Designing a minibinder against a bacterial CBS domain-containing protein

How can one small protein satisfy oily side chains, exposed backbone and charged groups all at once? This site on a bacterial CBS domain-containing protein presents all three: hydrophobic helix faces, a strand edge, and loops carrying lysine and arginine. Covering nonpolar surface releases water, but any polar group buried along the way needs a new partner.

The target sequence: MRVLELMHTHVVTVQPEDTLRDAVDKMDLYQVSGLPVVDEEGHLVGVITEHDIIRELLPHPGEAHTEESYRAEWQDLPTRASRVRGMQVKQAMTSNVIAVDENTDVLEAAAIMLQKKVKRLPVTAEGKLVGIISRIDICQAVLEDRL

The starting binder, 94 residues long: SNITDEEGKEILLTALLAQAITYPDKIDDEMKPKENDPPANKEGPVVYRLSEADIRETAEDAYDILKENGLYVDENGNPVYSKEEMVDVFLRIL

Modelled complex:
Amino acid sequence: MRVLELMHTHVVTVQPEDTLRDAVDKMDLYQVSGLPVVDEEGHLVGVITEHDIIRELLPHPGEAHTEESYRAEWQDLPTRASRVRGMQVKQAMTSNVIAVDENTDVLEAAAIMLQKKVKRLPVTAEGKLVGIISRIDICQAVLEDRL
Amino acid sequence: SNITDEEGKEILLTALLAQAITYPDKIDDEMKPKENDPPANKEGPVVYRLSEADIRETAEDAYDILKENGLYVDENGNPVYSKEEMVDVFLRIL
Repeated sequence: MRVLELMHTHVVTVQPEDTLRDAVDKMDLYQVSGLPVVDEEGHLVGVITEHDIIRELLPHPGEAHTEESYRAEWQDLPTRASRVRGMQVKQAMTSNVIAVDENTDVLEAAAIMLQKKVKRLPVTAEGKLVGIISRIDICQAVLEDRL
Repeated sequence: SNITDEEGKEILLTALLAQAITYPDKIDDEMKPKENDPPANKEGPVVYRLSEADIRETAEDAYDILKENGLYVDENGNPVYSKEEMVDVFLRIL
């Protein structure tokens, strides 16, 4: 059985030029913690997650600090929030997305979900996002005696 | 001699389901590797295919999650199949 036979084809996405505010609003509306990022041509180019956005809200540790530089770097959540609100998805996203081809065997998709500890995989055809396959889709196929 | 292909398929699917019950708060829908964020210089998404090493690791993970949940164990709680037997069948079916 191929992934294209089980995948869900109506996928909530964001574009690289969307704001992080747009991404958070969609995550909240659709009750998901991550969204595929697709370009204007529908190619899968990354994933943006709540973890990515939270990371941008935290102060970035890195350099040796004095008390003065610590206060300047860590001081002002409202100022960081204002900056992050307007950031583009492409600035915070991960471009190394775990995806499968639409012709991938469902057993291989199941093995990838097990190994990577993920419950959803983007599905592509020639780089274009064509669907998402999830653990619940596999469960449904089992219940229908299709596997 | 050991696990049939149909039994291996059932083991794989059972391990996936057992993982979902065992780690309900740790299974994400982020669709990305958690341990090592990839370098930003990748030119886009990777269509993932399991290497032989990946299949071996998957079988070992399946063995551990099944044992933790008391699945495929004998009366004494000992696994019915060895890690090597699970690796062998996963290499055949994947």

All structures and outcomes here are computed predictions, and none has been confirmed by experiment. Each variant is compared with the reference, the best design so far. Swaps are always in the binder, and target residues are labelled as such.

Loop residue E43 has no steady contact with the target. Is there any binding benefit from E43D?

Result: No predicted benefit, no harm. D43 finds no partner either, so shortening it likely matters little. The reference stays.

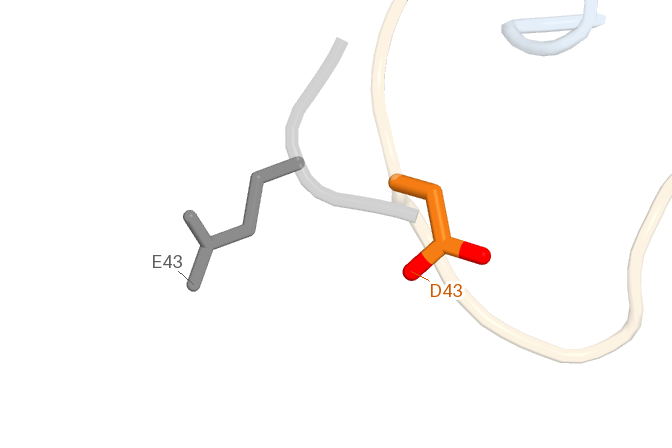
E43D, with no target residue near enough to draw; in the close-ups, old side chains are gray, new ones orange and target residues blue. Only one of the repeated predictions is pictured each time, with dashes for its possible hydrogen bonds; the text goes by what most predictions agree on, which may be fewer bonds.

L13, in the first helix, rests against target L107. Is L13I worth synthesizing for tighter binding?

Result: Probably not; predicted binding looks unchanged. I13 touches target V142 and L147 instead, apparently trading one hydrophobic contact for others. The swap is dropped.

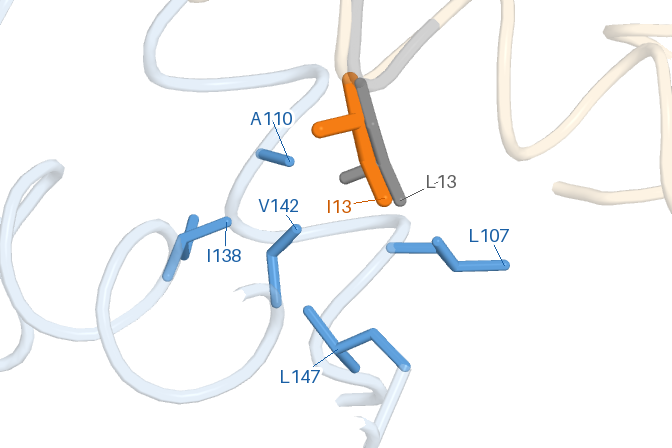
L13I with target L107, V142 and L147.

Loop residue M31 lies against target P36, R120 and P122 and shares a backbone hydrogen bond with target I98. Strand residue P45 touches target L44, V45 and V97. Would you expect M31Y with P45V to destabilise the complex?

Result: No, the complex is predicted to be stabilised, and this becomes the reference. Y31 settles against target I98, K116 and V118, V45 keeps only target L44, and D29 gains bonds to target K119 and R120. The ring may seat the loop better, and valine suits strands better than proline, but the credit cannot be divided.

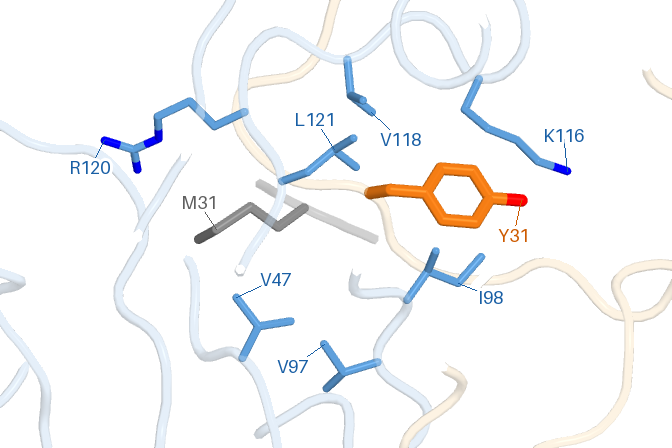
M31Y with target I98, K116, V118 and R120.

Loop residue Y48 covers target I98 and I112 and hydrogen-bonds to target K116 and the A99 backbone. L94 touches target L107 and A111. Is Y48R with L94F beneficial, detrimental or neutral?

Result: Detrimental, by a large predicted margin, so both are dropped. R48 loses the bond to target K116 and puts a positive charge beside it, while F94 keeps the leucine's contacts and adds target E108. Repulsion is a plausible cause, though the bulkier F94 may contribute.

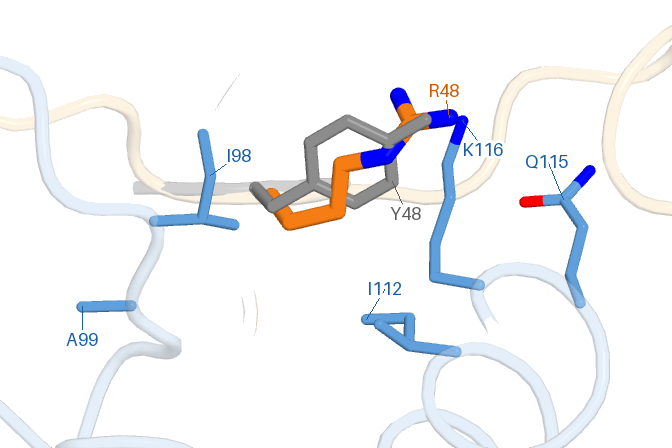
Y48R with target I98, I112 and K116.

V46 pairs its backbone with target V97 and A99 along the strand edge. Does V46I hurt or help binding?

Result: Neither, in the prediction. I46 keeps the pairing and adds a touch on target I98, evidently too little to displace the reference.

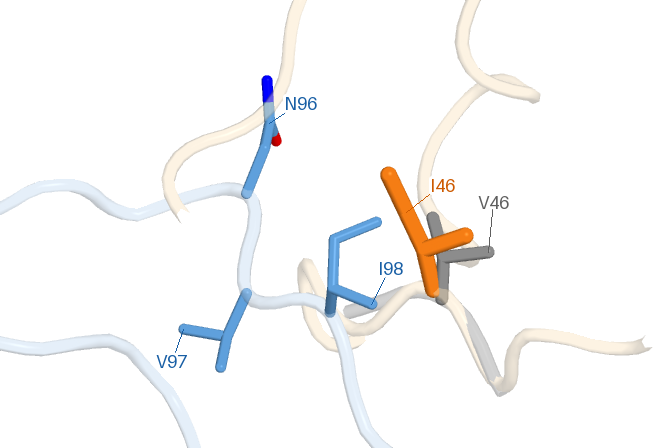
V46I with target N96, V97 and I98.

Is there any binding benefit from V46F, which puts a ring on that same paired backbone?

Result: No benefit and no harm are predicted, so valine stays. F46 keeps the backbone bonds and adds nothing, suggesting that this position works mainly through its main chain.

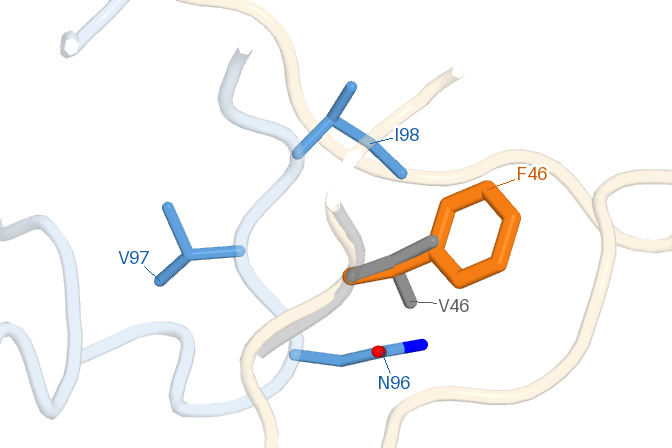
V46F with target N96, V97 and I98.

Y48 lies over target I98 and I112 and bonds to target K116. Is Y48W worth making for tighter binding?

Result: Probably not; computed binding is about the same, and tyrosine stays. W48 touches all three residues without the K116 hydrogen bond. Aromatic coverage may matter more here than the hydroxyl.

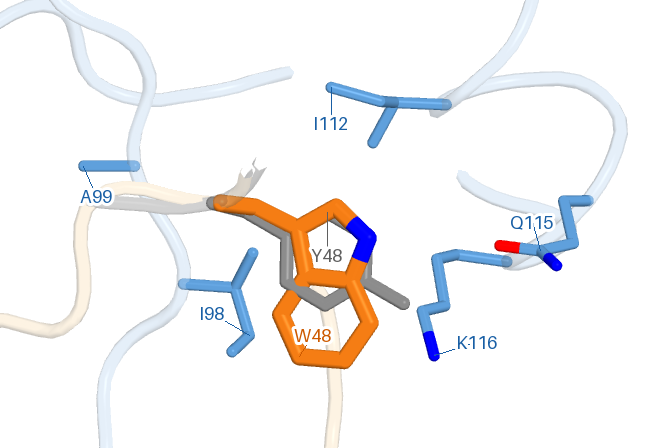
Y48W with target I98, I112 and K116.

Loop residue K26 only grazes target K117, while D54, in the second helix, holds target Q115 through both side chain and backbone. Would you expect K26Y with D54N to destabilise the complex?

Result: Yes, the complex is predicted to be destabilised, and the pair is dropped. Y26 remains peripheral, N54 keeps only the backbone bond, and binder residues 28 to 30 lose bonds to target K119 and R120. Aspartate may be the better partner for the glutamine's amide, but either swap could be responsible.

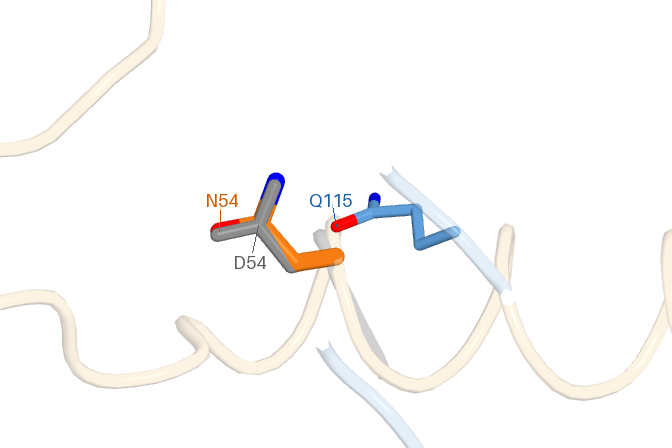
D54N with target Q115.

L12, in the first helix, sits on target L107 and A111. Which label fits L12E: beneficial, detrimental or neutral?

Result: Detrimental, with a large predicted loss, and it is discarded. The variant has no reliable bound pose, so its contacts cannot be read. Burying a carboxylate against nonpolar residues would strip its water without compensation, which likely explains the loss.

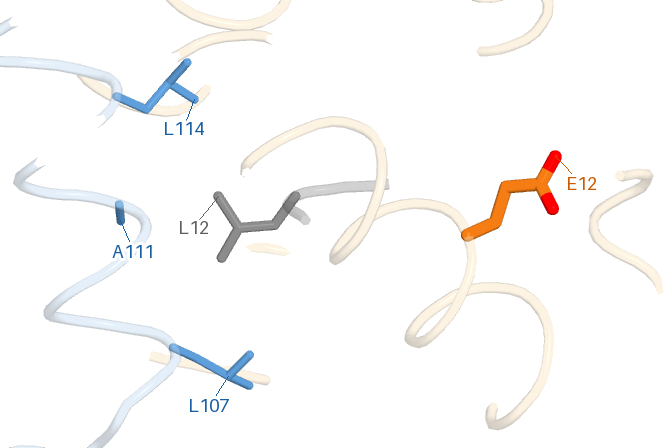
L12E laid onto the earlier design's pose, with target L107, A111 and L114.

Q19, in the same helix, leans on target L114 and hydrogen-bonds to its backbone. Does Q19L help or hurt?

Result: It hurts predicted binding, so glutamine stays. L19 touches target L114 and K117 but cannot make the hydrogen bond. Extra nonpolar contact apparently fails to repay leaving a backbone group without its partner.

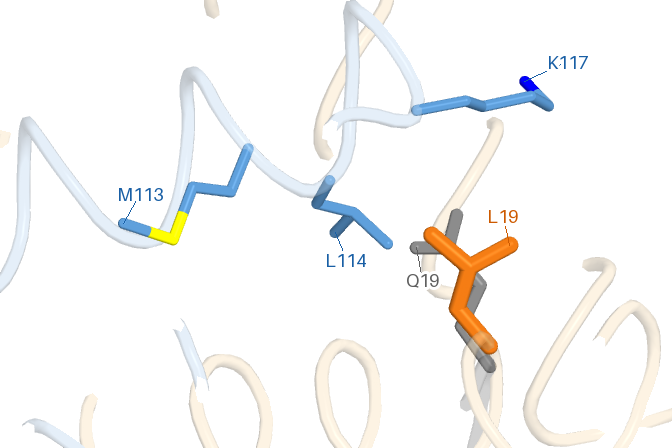
Q19L with target M113, L114 and K117.

A20, in the first helix, touches target R135, and loop residue D28 bonds backbone to backbone with target K117 and K119. Is there any binding benefit from A20S with D28K?

Result: Yes, a predicted benefit, and this is the new reference. S20 hydrogen-bonds to target R135, as do Q19 and the L16 backbone, while K28 keeps the backbone pairing. The network around the arginine is a plausible source of the gain, though neither swap is tested alone.

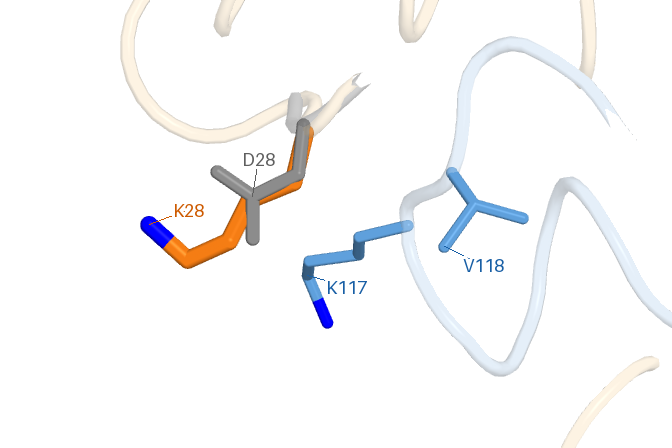
D28K with target K117 and V118.

Loop residue I27 nestles among target K117, V118, K119 and R135, and V46 pairs with the target strand. Is I27Y with V46E worth synthesizing?

Result: No, it is predicted to bind worse and is set aside. Y27 loses target V118, E46 barely reaches the strand, and K28 loses its backbone bonds. Two anchors seem to loosen together, so the blame cannot be assigned.

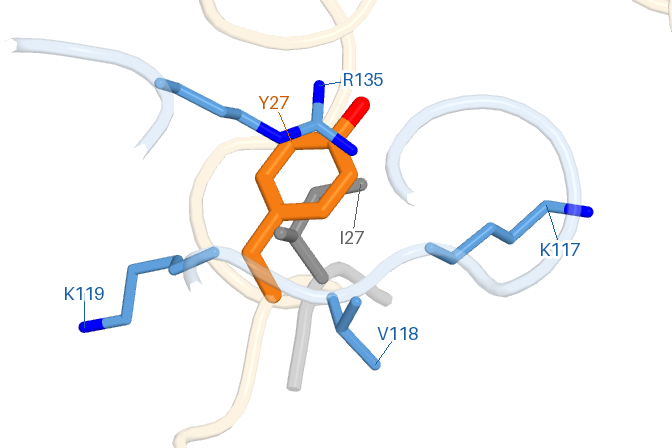
I27Y with target K117, V118, K119 and R135.

K28 pairs with the backbone of target K117 and K119, while D29 hydrogen-bonds to target S33 and forms a salt bridge with target K119. Would you expect K28F with D29G to destabilise the complex?

Result: Yes, the model destabilises it greatly, and the reference stays. F28 moves onto target G34, V47, T49, R120 and P122, and G29 bonds to the backbone of target I98. The loop appears to slip out of register, abandoning its anchors. The ring's pull toward nonpolar surface or glycine's flexibility could drive this.

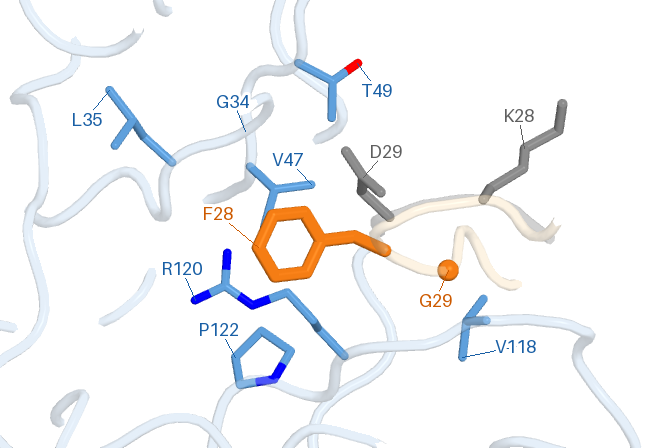
K28F and D29G, with the old binder laid onto the new pose, beside target V47, R120 and P122.

Loop residue E30 touches target V47 and T49 and forms a salt bridge with target R120. Is E30F beneficial, detrimental or neutral?

Result: Beneficial in the prediction, and it becomes the reference. F30 lies against target G34, L35, P36, V47, R120 and P122, while D29 gains backbone bonds to target K119 and R120. Covering this largely nonpolar patch seems worth more than the salt bridge. F28 reached much the same patch, but from position 30 the ring gets there with the loop still anchored.

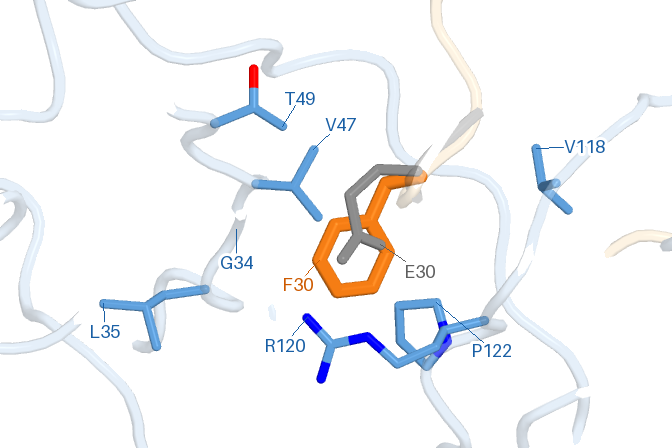
E30F with target G34, L35, V47, R120 and P122.

I27 sits among target K117, V118, K119 and R135. Does I27E hurt or help binding?

Result: It hurts, with a large predicted loss, so isoleucine stays. E27 forms a salt bridge with target R135 but loses target K117 and V118, and the arginine's bonds to L16, Q19 and S20 vanish. One ion pair likely cannot replace both the packing and that network.

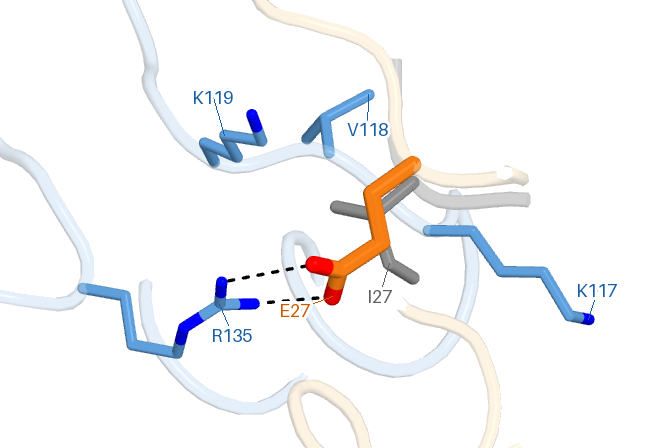
I27E with target K117, V118, K119 and R135.

In the second helix, D54 hydrogen-bonds to target Q115, and A62 just brushes target L114. Is there any binding benefit from D54L with A62L?

Result: None. The pair is a large predicted liability and is dropped. No trustworthy pose emerges, so the reason is uncertain. Leucine cannot supply the aspartate's side-chain bond, and L62 may crowd the helix.

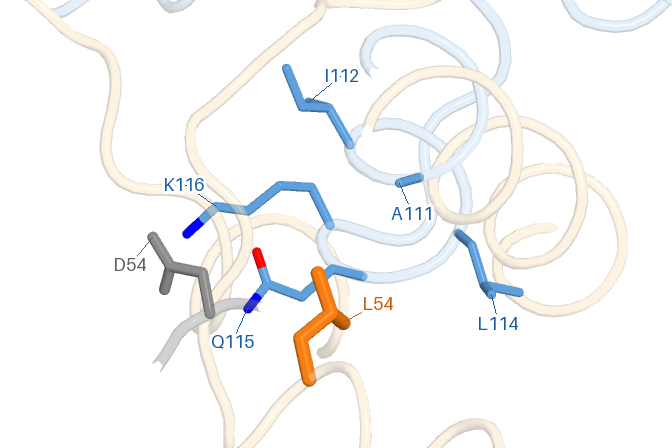
D54L laid onto the earlier design's pose, with target L114, Q115 and K116.

K28 holds target K117 and K119 through its backbone. Is K28Q worth making for tighter binding?

Result: Probably not; modelled binding looks unchanged, and lysine stays. Q28 keeps both bonds, so the positive charge appears dispensable. This hints that A20S drove the earlier shared gain, without proving it.

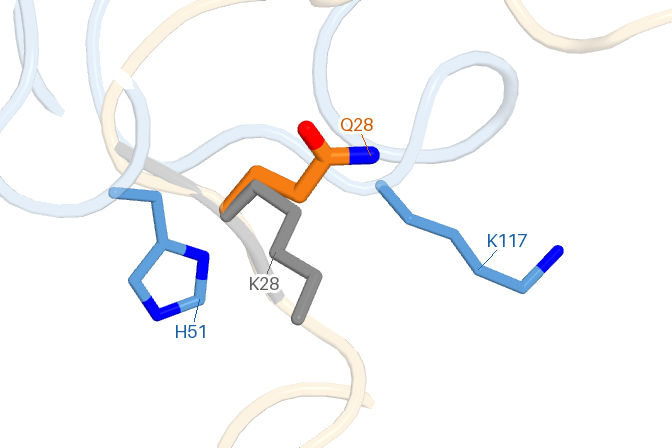
K28Q with target H51 and K117.

A62 makes only glancing contact with target L114. Would you expect A62F to destabilise the complex?

Result: Yes, it is predicted to be destabilised, and alanine stays. F62 does reach target L114, but E57 loses its bond to target Q115 and T58 leaves target A111. The ring may wedge the second helix away.

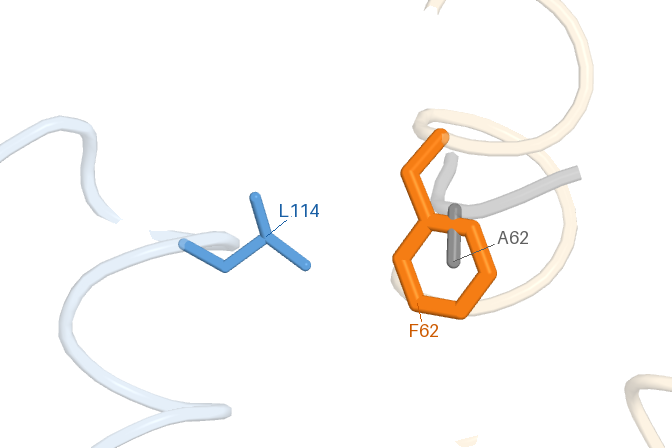
A62F with target L114.

The best design overall carries A20S, D28K, E30F, M31Y and P45V. Its interface is confidently modelled, and its predicted binding is far better than the starting binder's.

The final sequence: SNITDEEGKEILLTALLAQSITYPDKIKDFYKPKENDPPANKEGVVVYRLSEADIRETAEDAYDILKENGLYVDENGNPVYSKEEMVDVFLRIL

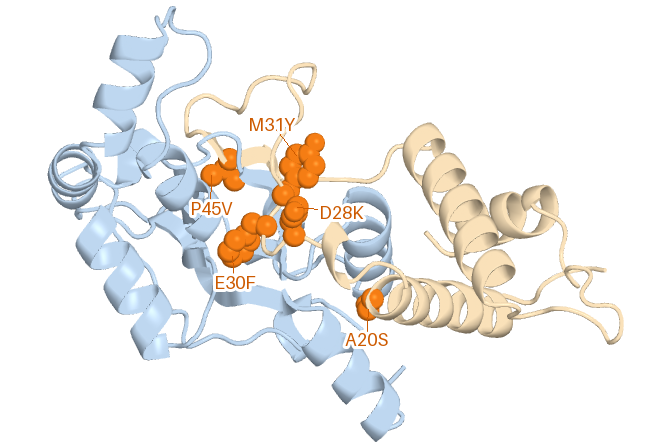
The final complex, with the target pale blue, the binder pale orange and side chains that differ from the start as orange spheres.

What does this target want from a binder? The predictions favor nonpolar side chains over its helix face, where binder L12, L16, L50 and L94 cover a surface including target L107, A111 and L114. They favor isoleucine at 27 and aromatic rings at 30 and 48, with Y31 and V45 supported only as a pair.

The favored designs also supply polar partners: Q19 for the target L114 backbone, Q19 and S20 for target R135, and D54 for target Q115. Backbone pairing at 28, 29 and 46 holds the loop and strand in place, with some side-chain freedom at 28 and 46.

The predictions argue against an acid at 12 or 27, leucine at 19, a bulky ring at 62 and, less certainly, a positive charge at 48. A new contact tends to help only when the existing anchors survive it.